Engineer: The target is a DUF6886 family protein from Paenibacillus, and the binder is an 86-residue minibinder.
Target sequence: MKLYHFSDNPDIQRFEPRMIYEETEAKVWAIDEFHAPHYFFPRECPRVCVWPEEYTTEADLNLFFCMSTTQRIIAIESAWYDQVSNGHIYRYSFNPDDFVLHEPNAGYYISSVSVVPSNVERIDDLIGSITDLGIEFRVTPSLKPLKDLVLKSSLNYSMIRLRNAVM
Starting binder, our first baseline: MSREQLSAEEIVERLDEMADEIEENGLPMLLLTAELPSDPEDAYDVLAELHEAIEGMPYVEEIAVKEEEGPVYVTVVLASLVEDNQ

Here is the predicted structure of the unmutated complex.
């Protein structure tokens, strides 16, 4: 199992649990490998990620994937294309032994202790990294039509930073 | 994991409380997962109302919907605006 943390900062030597107030449990957050590509983006970039599941109807499979050879689509808005195309991000890798599954639906793991990453990798080709995983990358003027159809669908999805989208 | 079926209004109320926890106590991230109604039109009504409500909410990082062995769940992730820098 592989766990990751994405950052604009290349120089993090140790991830400390974030403890702001004395009685609040502090945590280090990591994401699993399935959901990691949803973070191959500038932090503020809105994106819609959709994929079928066993419960997904044939009608929705046809509506969303009839012209696709993939099992997942990640869409952004045209206004973000240049920033994504020219962007980079640092991916920190962790030993999973220090983590426990916290939220399976979004693939979030937590650690209550300080964690030293086992590796850091600069990812310069964000779009290529997505497509190399067999994920369809889409660019559209507005995410709203896709969002509205997905909300009515039987697809799994993750919608990230949608407040920055043209809605 | 024990997850309740909640109305959109109940989810929003809990999200407001969680956002207050982040702001007051400096928590880096909180998650809420709720079971959606089994009827697709009722599930859509919850999601549509929820999506509209979160447009004005601070700290909303992600909203995710996923089926797990029958029931469909919605998860809302709230994250502090303080970066991953310790």
């Amino acid at each position: 199992m592989k766990l990751y943390h994405f950052s604009d900062n290349p120089d993090i030597q140790r991830f400390e649990p974030r403890m702001i107030y004395e009685e609040t449990e502090a945590k280090v957050w990591a994401i699993d490998e399935f959901h990691a590509p949803h973070y191959f983006f500038p932090r503020e970039c809105p994106r819609v990620c959709v994929w079928p599941e066993e419960y997904t109807t044939e009608a929705d499979l046809n509506l969303f994937f009839c012209m696709s050879t993939t099992q997942r689509i990640i869409a952004i808005e045209s206004a973000w294309y240049d920033q994504v195309s020219n962007g980079h991000i640092y991916r920190y890798s962790f030993n999973p032994d220090d983590f426990v599954l916290h939220e399976p639906n979004a693939g979030y793991y937590i650690s209550s202790v300080s964690v030293v990453p086992s590796n850091v990798e600069r990812i310069d080709d964000l779009i290529g990294s997505i497509t190399d995983l067999g994920i369809e990358f889409r660019v559209t003027p507005s995410l709203k039509p896709l969002k509205d159809l997905v909300l009515k669908s039987s697809l799994n999805y993750s919608m990230i930073r949608l407040r920055n989208a043209v809605m | 994991m024990s997850r309740e079926q909640l109305s959109a209004e109940e989810i929003v109320e809990r999200l407001d409380e969680m956002a207050d926890e982040i702001e007051e106590n400096g928590l880096p991230m909180l998650l809420l997962t709720a079971e959606l109604p089994s009827d697709p039109e009722d599930a859509y009504d919850v999601l549509a109302e929820l999506h509209e409500a979160i447009e004005g909410m601070p700290y909303v990082e992600e909203i995710a919907v996923k089926e797990e062995e029958g029931p469909v769940y919605v998860t809302v992730v709230l994250a502090s605006l303080v970066e991953d820098n310790q």
Everything said here about structure and binding is inferred by computation; none of it has been observed in an experiment. The first mutant carries Asp84Ser, in the binder's C-terminal loop. What does it do?

Analyst: The modelled interface stays about level, so the baseline is unchanged. Binder Asp84 only grazes target Arg18, while Ser84 rests against target Arg43. Meanwhile the neighbouring binder residue Glu83 loses its salt bridge with Arg43. A small contact gained against a charged one lost may explain why so little changes.

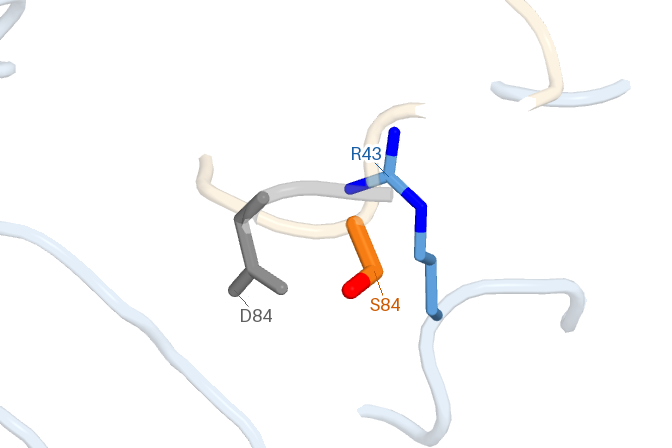
Close-up of Asp84Ser beside target Arg43, with the old side chain in gray, the new one in orange and the target in blue; the old binder is laid onto the new pose. These views use one predicted model apiece and draw its polar contacts as dashes; some don't hold up in repeat predictions, and the text doesn't count them.

Engineer: Next, three swaps together: Arg3Lys in the N-terminal loop, with Met29Phe and Leu31Phe on the first strand.

Analyst: With these, the modelled interface deteriorates, and the baseline stays. Binder Arg3 forms a salt bridge with target Glu103; Lys3 keeps the positive charge but hardly reaches that residue. Met29 covers target Trp29 and Tyr108, whereas Phe29 keeps only Trp29. Phe31 holds all of Leu31's partners: Trp29, Glu103 and Tyr108. The weakened charge pairing is a plausible cause, but the three swaps can't be separated.

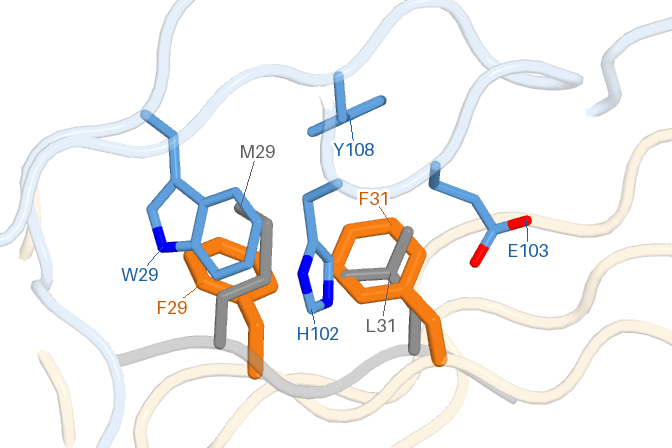
Close-up of Leu31Phe and Met29Phe, with target Trp29, His102, Glu103 and Tyr108.

Engineer: Now a pair: Glu23Lys in the first helix and Leu81Arg in the loop after the third strand.

Analyst: Again the modelled interface deteriorates, and the swaps are dropped. Position 23 has no steady target contact with either residue. At position 81, Leu only brushes target Arg163. Arg81 gains a salt bridge with target Glu44, but it also sits near target Arg43, Arg161 and Arg163. Repulsion between like charges probably costs more than the one salt bridge returns, though Glu23Lys hasn't been tested apart from it.

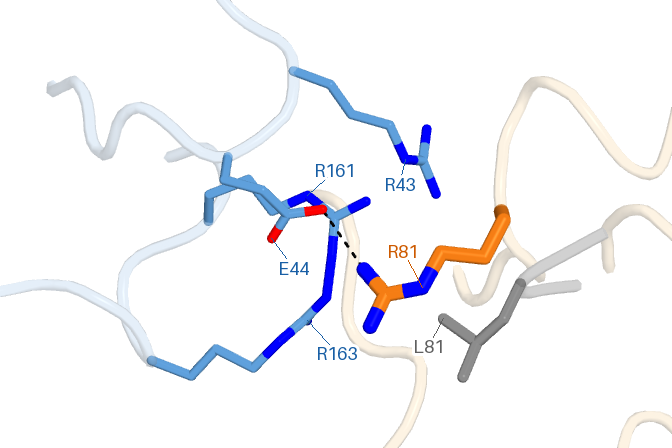
Close-up of Leu81Arg, with target Arg43, Glu44, Arg161 and Arg163.

Engineer: Another pair: Pro28Lys, in the loop before the first strand, and Glu62Leu, on the second strand.

Analyst: The modelled interface deteriorates sharply, so neither swap is kept. In the baseline, binder Pro28 lies against target Arg18, and Glu62 hydrogen-bonds to target Tyr39, Tyr108 and Ser158 while touching Ile160. The mutant's predicted pose is too uncertain for its new contacts to be read. Leu cannot replace Glu62's side-chain hydrogen bonds, which is a likely part of the trouble, but Pro28Lys may share the blame.

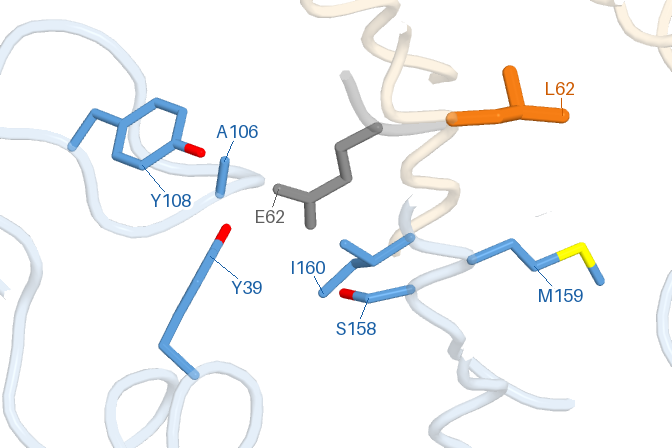
Close-up of Glu62Leu, with target Tyr39, Ala106, Tyr108, Ser158, Met159 and Ile160.

Engineer: What about Leu27Thr in the same loop, combined with Glu61Trp and Val65Tyr on the second strand?

Analyst: That mutant also fares far worse: the modelled interface deteriorates heavily, and the baseline stands. Binder Glu61 has a salt bridge with target Arg161. Trp61 keeps the backbone pairing there but lies on target Leu162 and Arg163 instead. Thr27 settles on target Ile20, and Tyr65 keeps Val65's contacts with target Tyr157. Elsewhere, the binder loses His51's hydrogen bond to Tyr157, Glu67's backbone hydrogen bond to Asn156 and Glu83's salt bridge with Arg43. Removing a negative charge from beside Arg161 looks costly, although three swaps are in play.

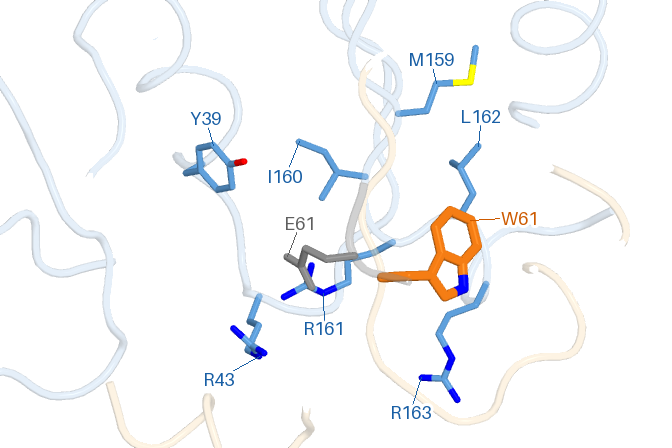
Close-up of Glu61Trp, with target Tyr39, Arg43, Met159, Ile160, Arg161, Leu162 and Arg163.

Engineer: Position 27 again, alone this time: Leu27Trp.

Analyst: Little moves: the modelled interface is roughly unchanged, and Leu27 stays in the baseline. Leu27 just touches target Ile20, while Trp27 rests on target Met19. Binder Glu83 also trades its salt bridge with target Arg43 for one with Arg18. One nonpolar side chain replaces another and a salt bridge is exchanged, which fits a level result.

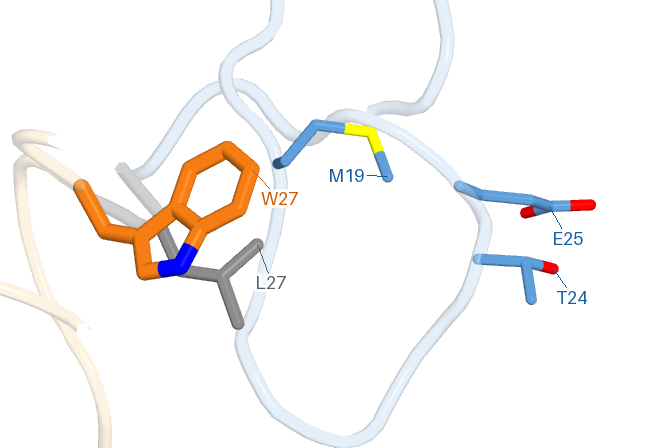
Close-up of Leu27Trp, with target Met19, Thr24 and Glu25.

Engineer: And Glu67Asp, at the end of the second strand?

Analyst: No real difference; the modelled interface holds steady, and the baseline keeps Glu67. Both residues lie against target Tyr55 and make a backbone hydrogen bond to target Asn156. Glu67 also sits near target Glu53, a like charge. Asp is shorter but still negative, so the swap probably changes the local chemistry very little.

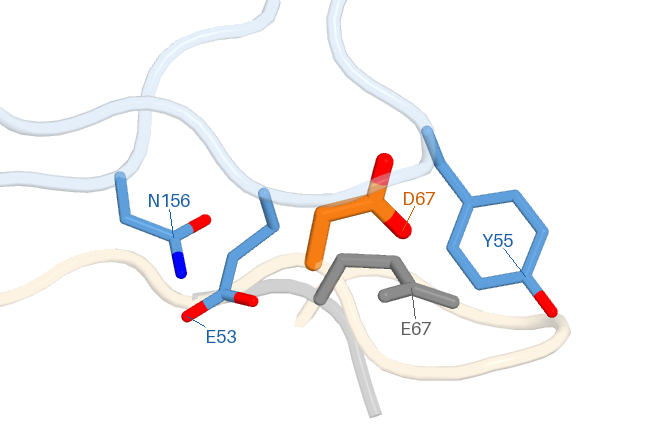
Close-up of Glu67Asp, with target Glu53, Tyr55 and Asn156.

Engineer: Now Asn85Tyr, one residue from the C-terminus.

Analyst: Here the modelled interface improves, and Tyr85 enters the baseline. Asn85 has no steady contact with the target. Tyr85 covers target His5, Ile12, Phe15 and Arg18, and its backbone hydrogen-bonds to target Asn9. This is a single swap, so the gain belongs to it. A large aromatic ring probably suits this partly nonpolar patch better than a small polar side chain.

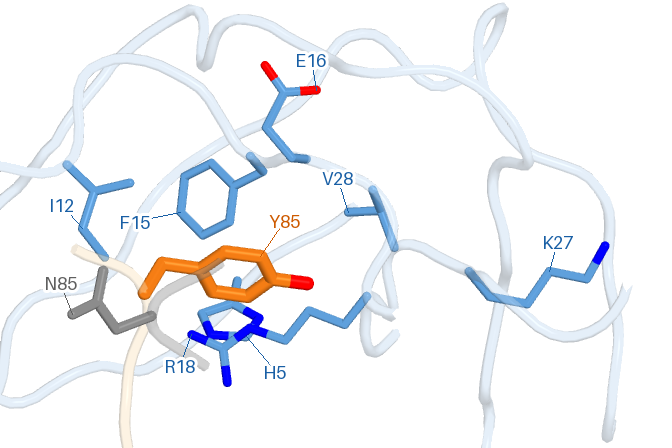
Close-up of Asn85Tyr, with target His5, Ile12, Phe15, Glu16, Arg18, Lys27 and Val28.

Engineer: On that new baseline, the mutant pairs Leu31Lys, on the first strand, with Ala64Val, on the second.

Analyst: The modelled interface deteriorates severely, and both swaps are discarded. Leu31 normally lies against target Trp29, Glu103 and Tyr108, and Ala64 against target Ser158. The new pose can't be trusted, so there are no replacement contacts to compare. A charged Lys probably fits poorly where Leu31 meets two aromatic residues, but the pair doesn't prove it.

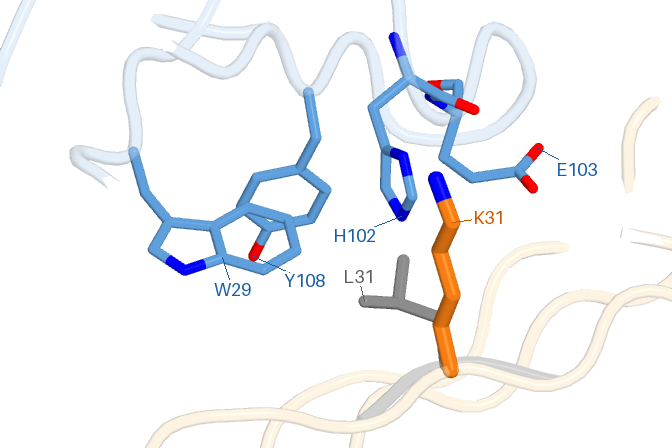
Close-up of Leu31Lys laid onto the earlier design's pose, with target Trp29, His102, Glu103 and Tyr108.

Engineer: Three more together: Met57Trp and Pro58Glu, in the loop leading to the second strand, plus Glu67Thr.

Analyst: The modelled interface improves, and all three swaps join the baseline. Neither Met57 nor Pro58 has a steady target contact. Trp57 only skims target Arg163, while Glu58 makes a backbone hydrogen bond to it. Thr67 keeps the contact with target Tyr55 and the backbone hydrogen bond to Asn156, but no longer places a negative charge by Glu53. Nearby, binder Glu55 gains a salt bridge with target Lys147, contact with Leu162 and backbone pairing with Arg163.

Some contacts are lost: Glu61's packing on Arg161, Glu62's hydrogen bond to Tyr108 and Ala64's contact with Ser158. Relief of the like charges near Glu53 may help, but no single swap can claim the gain.

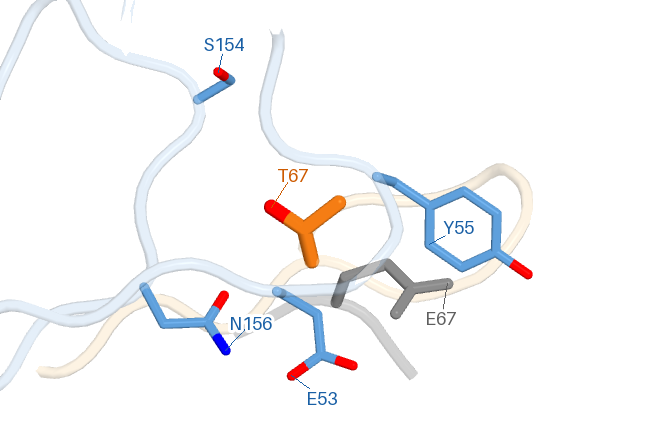
Close-up of Glu67Thr, with target Glu53, Tyr55, Ser154 and Asn156.

Engineer: Next come Glu68Leu, just past the second strand, and Glu83Asp with Tyr85Phe near the C-terminus.

Analyst: The modelled interface ends up about where it was, so the baseline doesn't change. Leu68 meets target Pro104, where Glu68 merely grazes Tyr55. Asp83 forms a salt bridge with target Arg43 that Glu83 lacks in this baseline. Against that, Tyr85 touches target His5, Phe15 and Val28 and hydrogen-bonds to the backbone of Trp29, while Phe85 has no steady contact. Binder His51 also loses its contact with target Met159. Gains and losses may cancel; Phe cannot make the hydrogen bond that Tyr's hydroxyl allows.

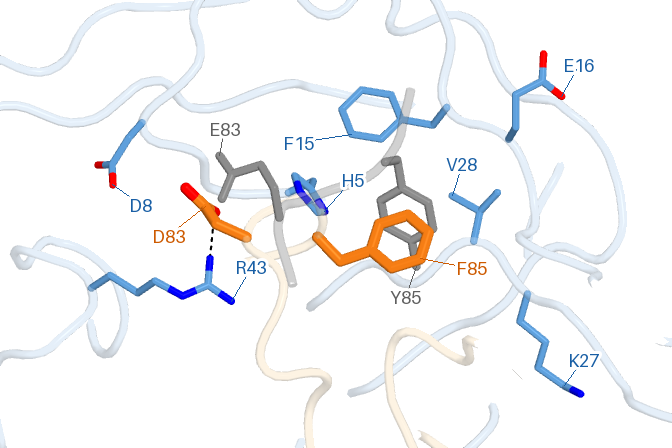
Close-up of Tyr85Phe and Glu83Asp, with target His5, Asp8, Phe15, Glu16, Lys27, Val28 and Arg43; the old binder is laid onto the new pose.

Engineer: How about Glu69Tyr, in the loop after the second strand?

Analyst: It makes no clear difference to the modelled interface, and Glu69 remains. Glu69 rests on target Tyr55, which Tyr69 scarcely meets. Binder Tyr44 picks up a contact with target Ser153. These are modest changes at the edge of the interface, in keeping with the flat result.

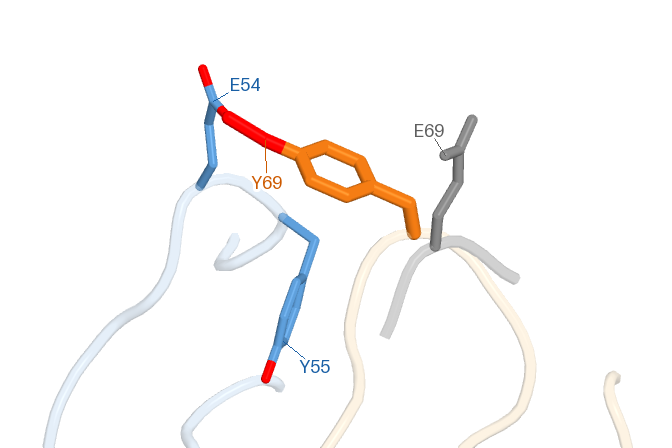
Close-up of Glu69Tyr, with target Glu54 and Tyr55.

Engineer: Then Asn25Tyr, at the end of the first helix, together with Met29Lys on the first strand.

Analyst: The modelled interface improves, and both swaps are carried forward. Asn25 lightly touches target Arg18, Ile20, Tyr21 and Thr24; Tyr25 settles firmly on the last three. Lys29 keeps Met29's contacts with target Trp29 and Tyr108. Binder Pro28 gains contact with target Ala26, and Glu61 gains hydrogen bonds to target Tyr39 and Tyr108. Tyr25's larger aromatic surface probably helps, but its share can't be told apart from Lys29's.

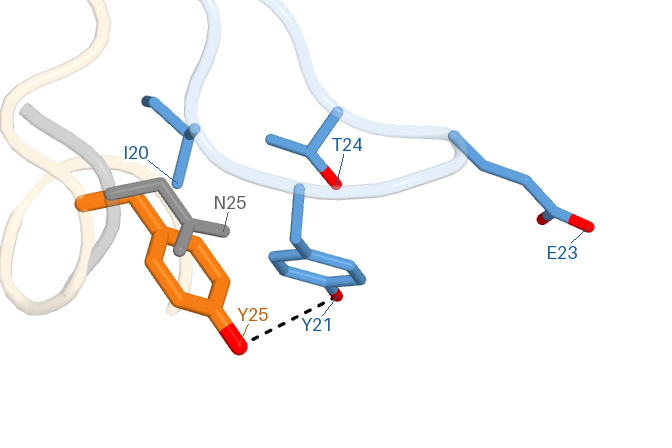
Close-up of Asn25Tyr, with target Ile20, Tyr21, Glu23 and Thr24.

Engineer: Back to position 69, now with Glu69Gly.

Analyst: The modelled interface deteriorates, and the baseline keeps Glu69. Gly69 has no side chain to rest on target Tyr55, and the whole pose shifts. Binder Ile22 and Leu30 gain contacts with target Ile20 and Tyr21. In exchange, Tyr25 loses Ile20, Leu27 loses Thr24, and Gly26 loses its backbone hydrogen bond to Arg18. The contacts don't show why a change at position 69 would move the pose.

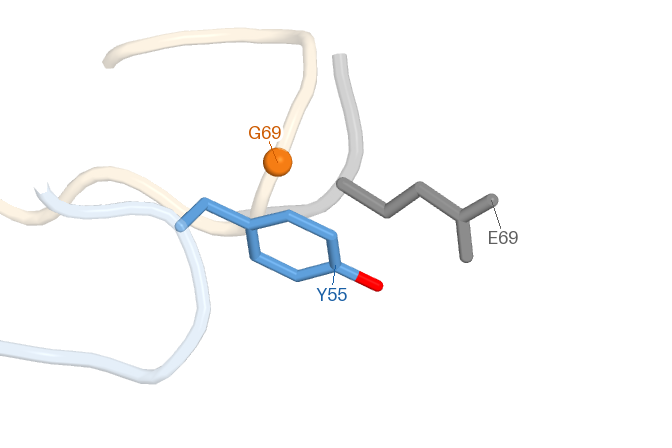
Close-up of Glu69Gly, with target Tyr55.

Engineer: What does Ala64Ile do, on the second strand?

Analyst: The modelled interface neither gains nor loses noticeably, so Ala64 stays. Ile64 reaches target Ala106 and Ser158, while Ala64 only skims Tyr157 and Ser158. However, binder Glu61 loses its hydrogen bond to Tyr108, Glu62 its contact with Ser158, and Thr67 its backbone hydrogen bond to Asn156. The extra nonpolar contact is probably offset by those losses. Since a bulkier residue is tolerated here, Leu31Lys becomes the stronger suspect in the earlier pair with Ala64Val, though the two backgrounds differ.

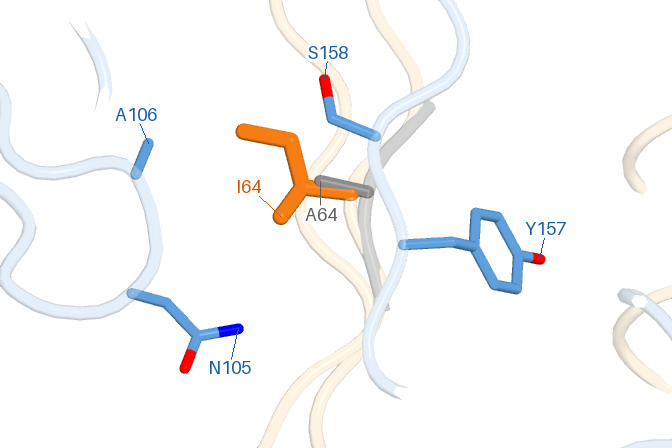
Close-up of Ala64Ile, with target Asn105, Ala106, Tyr157 and Ser158.

Engineer: Glu69Gly returns, this time with Gln86Asn at the C-terminus.

Analyst: This time the modelled interface is about as good as the baseline's, which still stands. Gly69 again barely meets target Tyr55, and binder His51 loses contact with target Met159. Gln86 has no steady contact, but Asn86 hydrogen-bonds to target Asn9. That new bond may offset the loss at position 69, but Gln86Asn hasn't been tried alone.

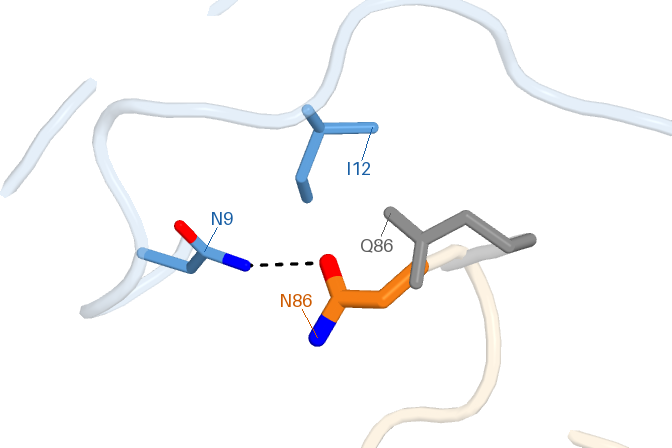
Close-up of Gln86Asn, with target Asn9 and Ile12.

Engineer: Now Gly56Asn, in the loop before the second strand.

Analyst: There is no meaningful shift in the modelled interface, and Gly56 is kept. Gly56 grazes target Arg163; Asn56 grazes both Leu162 and Arg163. His51 again loses its contact with Met159. With only light contact before and after, a small effect is unsurprising.

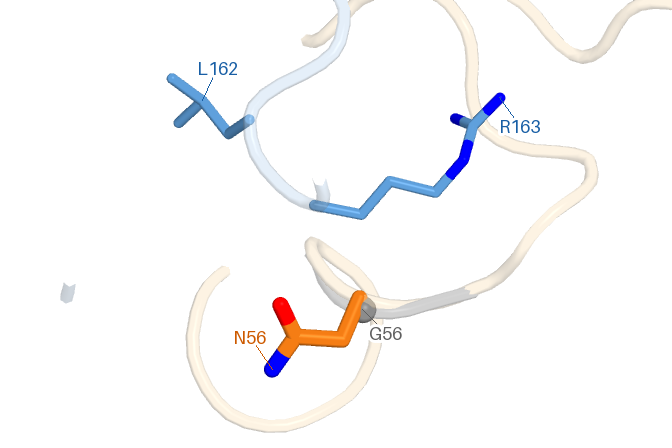
Close-up of Gly56Asn, with target Leu162 and Arg163.

Engineer: And Val60Leu, at the end of that loop?

Analyst: The modelled interface stays much the same, so Val60 remains. Val60 lightly touches target Arg161 and Arg163, and Leu60 only Arg161. Binder Glu55 loses its packing on Lys147, and Glu58 its backbone hydrogen bond to Arg163. Val and Leu are both nonpolar and similar in size, which fits the small effect.

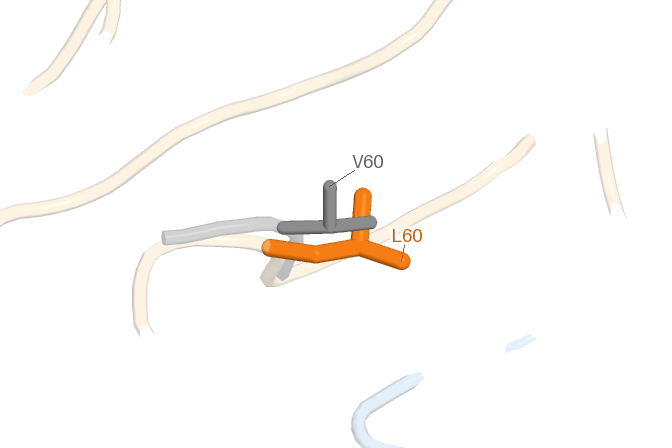
Close-up of Val60Leu, where no target residue is close enough to be drawn.

Engineer: So which design finishes best?

Analyst: The baseline that gained Asn25Tyr and Met29Lys. It also carries Asn85Tyr, Met57Trp, Pro58Glu and Glu67Thr. Its modelled interface is far better than the starting design's, and its pose is predicted with confidence.
Final binder: MSREQLSAEEIVERLDEMADEIEEYGLPKLLLTAELPSDPEDAYDVLAELHEAIEGWEYVEEIAVKTEEGPVYVTVVLASLVEDYQ

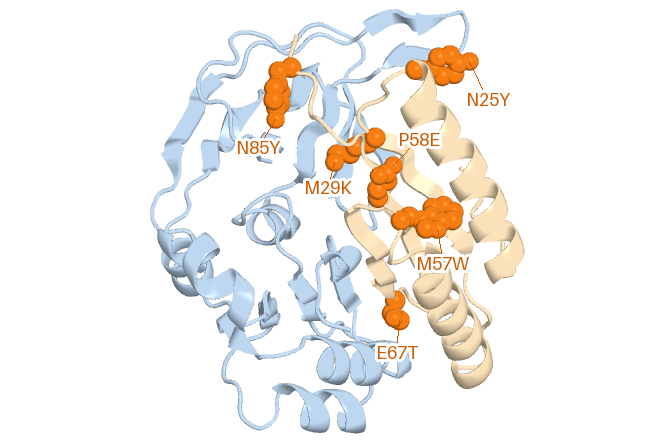
The whole final complex, with the target in pale blue, the binder in pale orange and the side chains that differ from the start as orange spheres.

Engineer: What does this target want from a binder?

Analyst: The predictions favor acidic residues on the second strand. Glu61 pairs with target Arg161 and Glu62 hydrogen-bonds to Tyr39 and Ser158, while Ile63 and Val65 add backbone pairing. Mutants that replace Glu61 with Trp or Glu62 with Leu fare far worse, though always alongside other swaps. Nearby, Glu55 reaches Lys147. An added Arg at position 81, close to several target arginines, looks like something to avoid, with the same caution.

On the first strand, the predictions favor a nonpolar Leu31 against Trp29 and Tyr108; Lys there looks risky. Position 29 accepts Lys in a mutant that improves. Arg3 is worth keeping for its salt bridge with Glu103, since the mutant with Lys3 does worse, though two other swaps came with it.

Tyr85 has the clearest support, because it improves the modelled interface by itself. Tyr25 also seems to suit its patch of Ile20, Tyr21 and Thr24, but it was tested only with Lys29. At position 67, near target Glu53, Asp merely matches Glu, while uncharged Thr belongs to a trio that improves.

Positions 27, 56, 60, 64 and 84 tolerate the single swaps tried there, so they offer little leverage. Position 69 is less settled: Tyr is tolerated, Gly does worse alone, yet Gly with Asn86 holds level. The safest course is to keep the acidic second strand and the nonpolar contact at Leu31, add aromatic residues where the target offers a receptive patch, and keep new positive charges away from its arginines.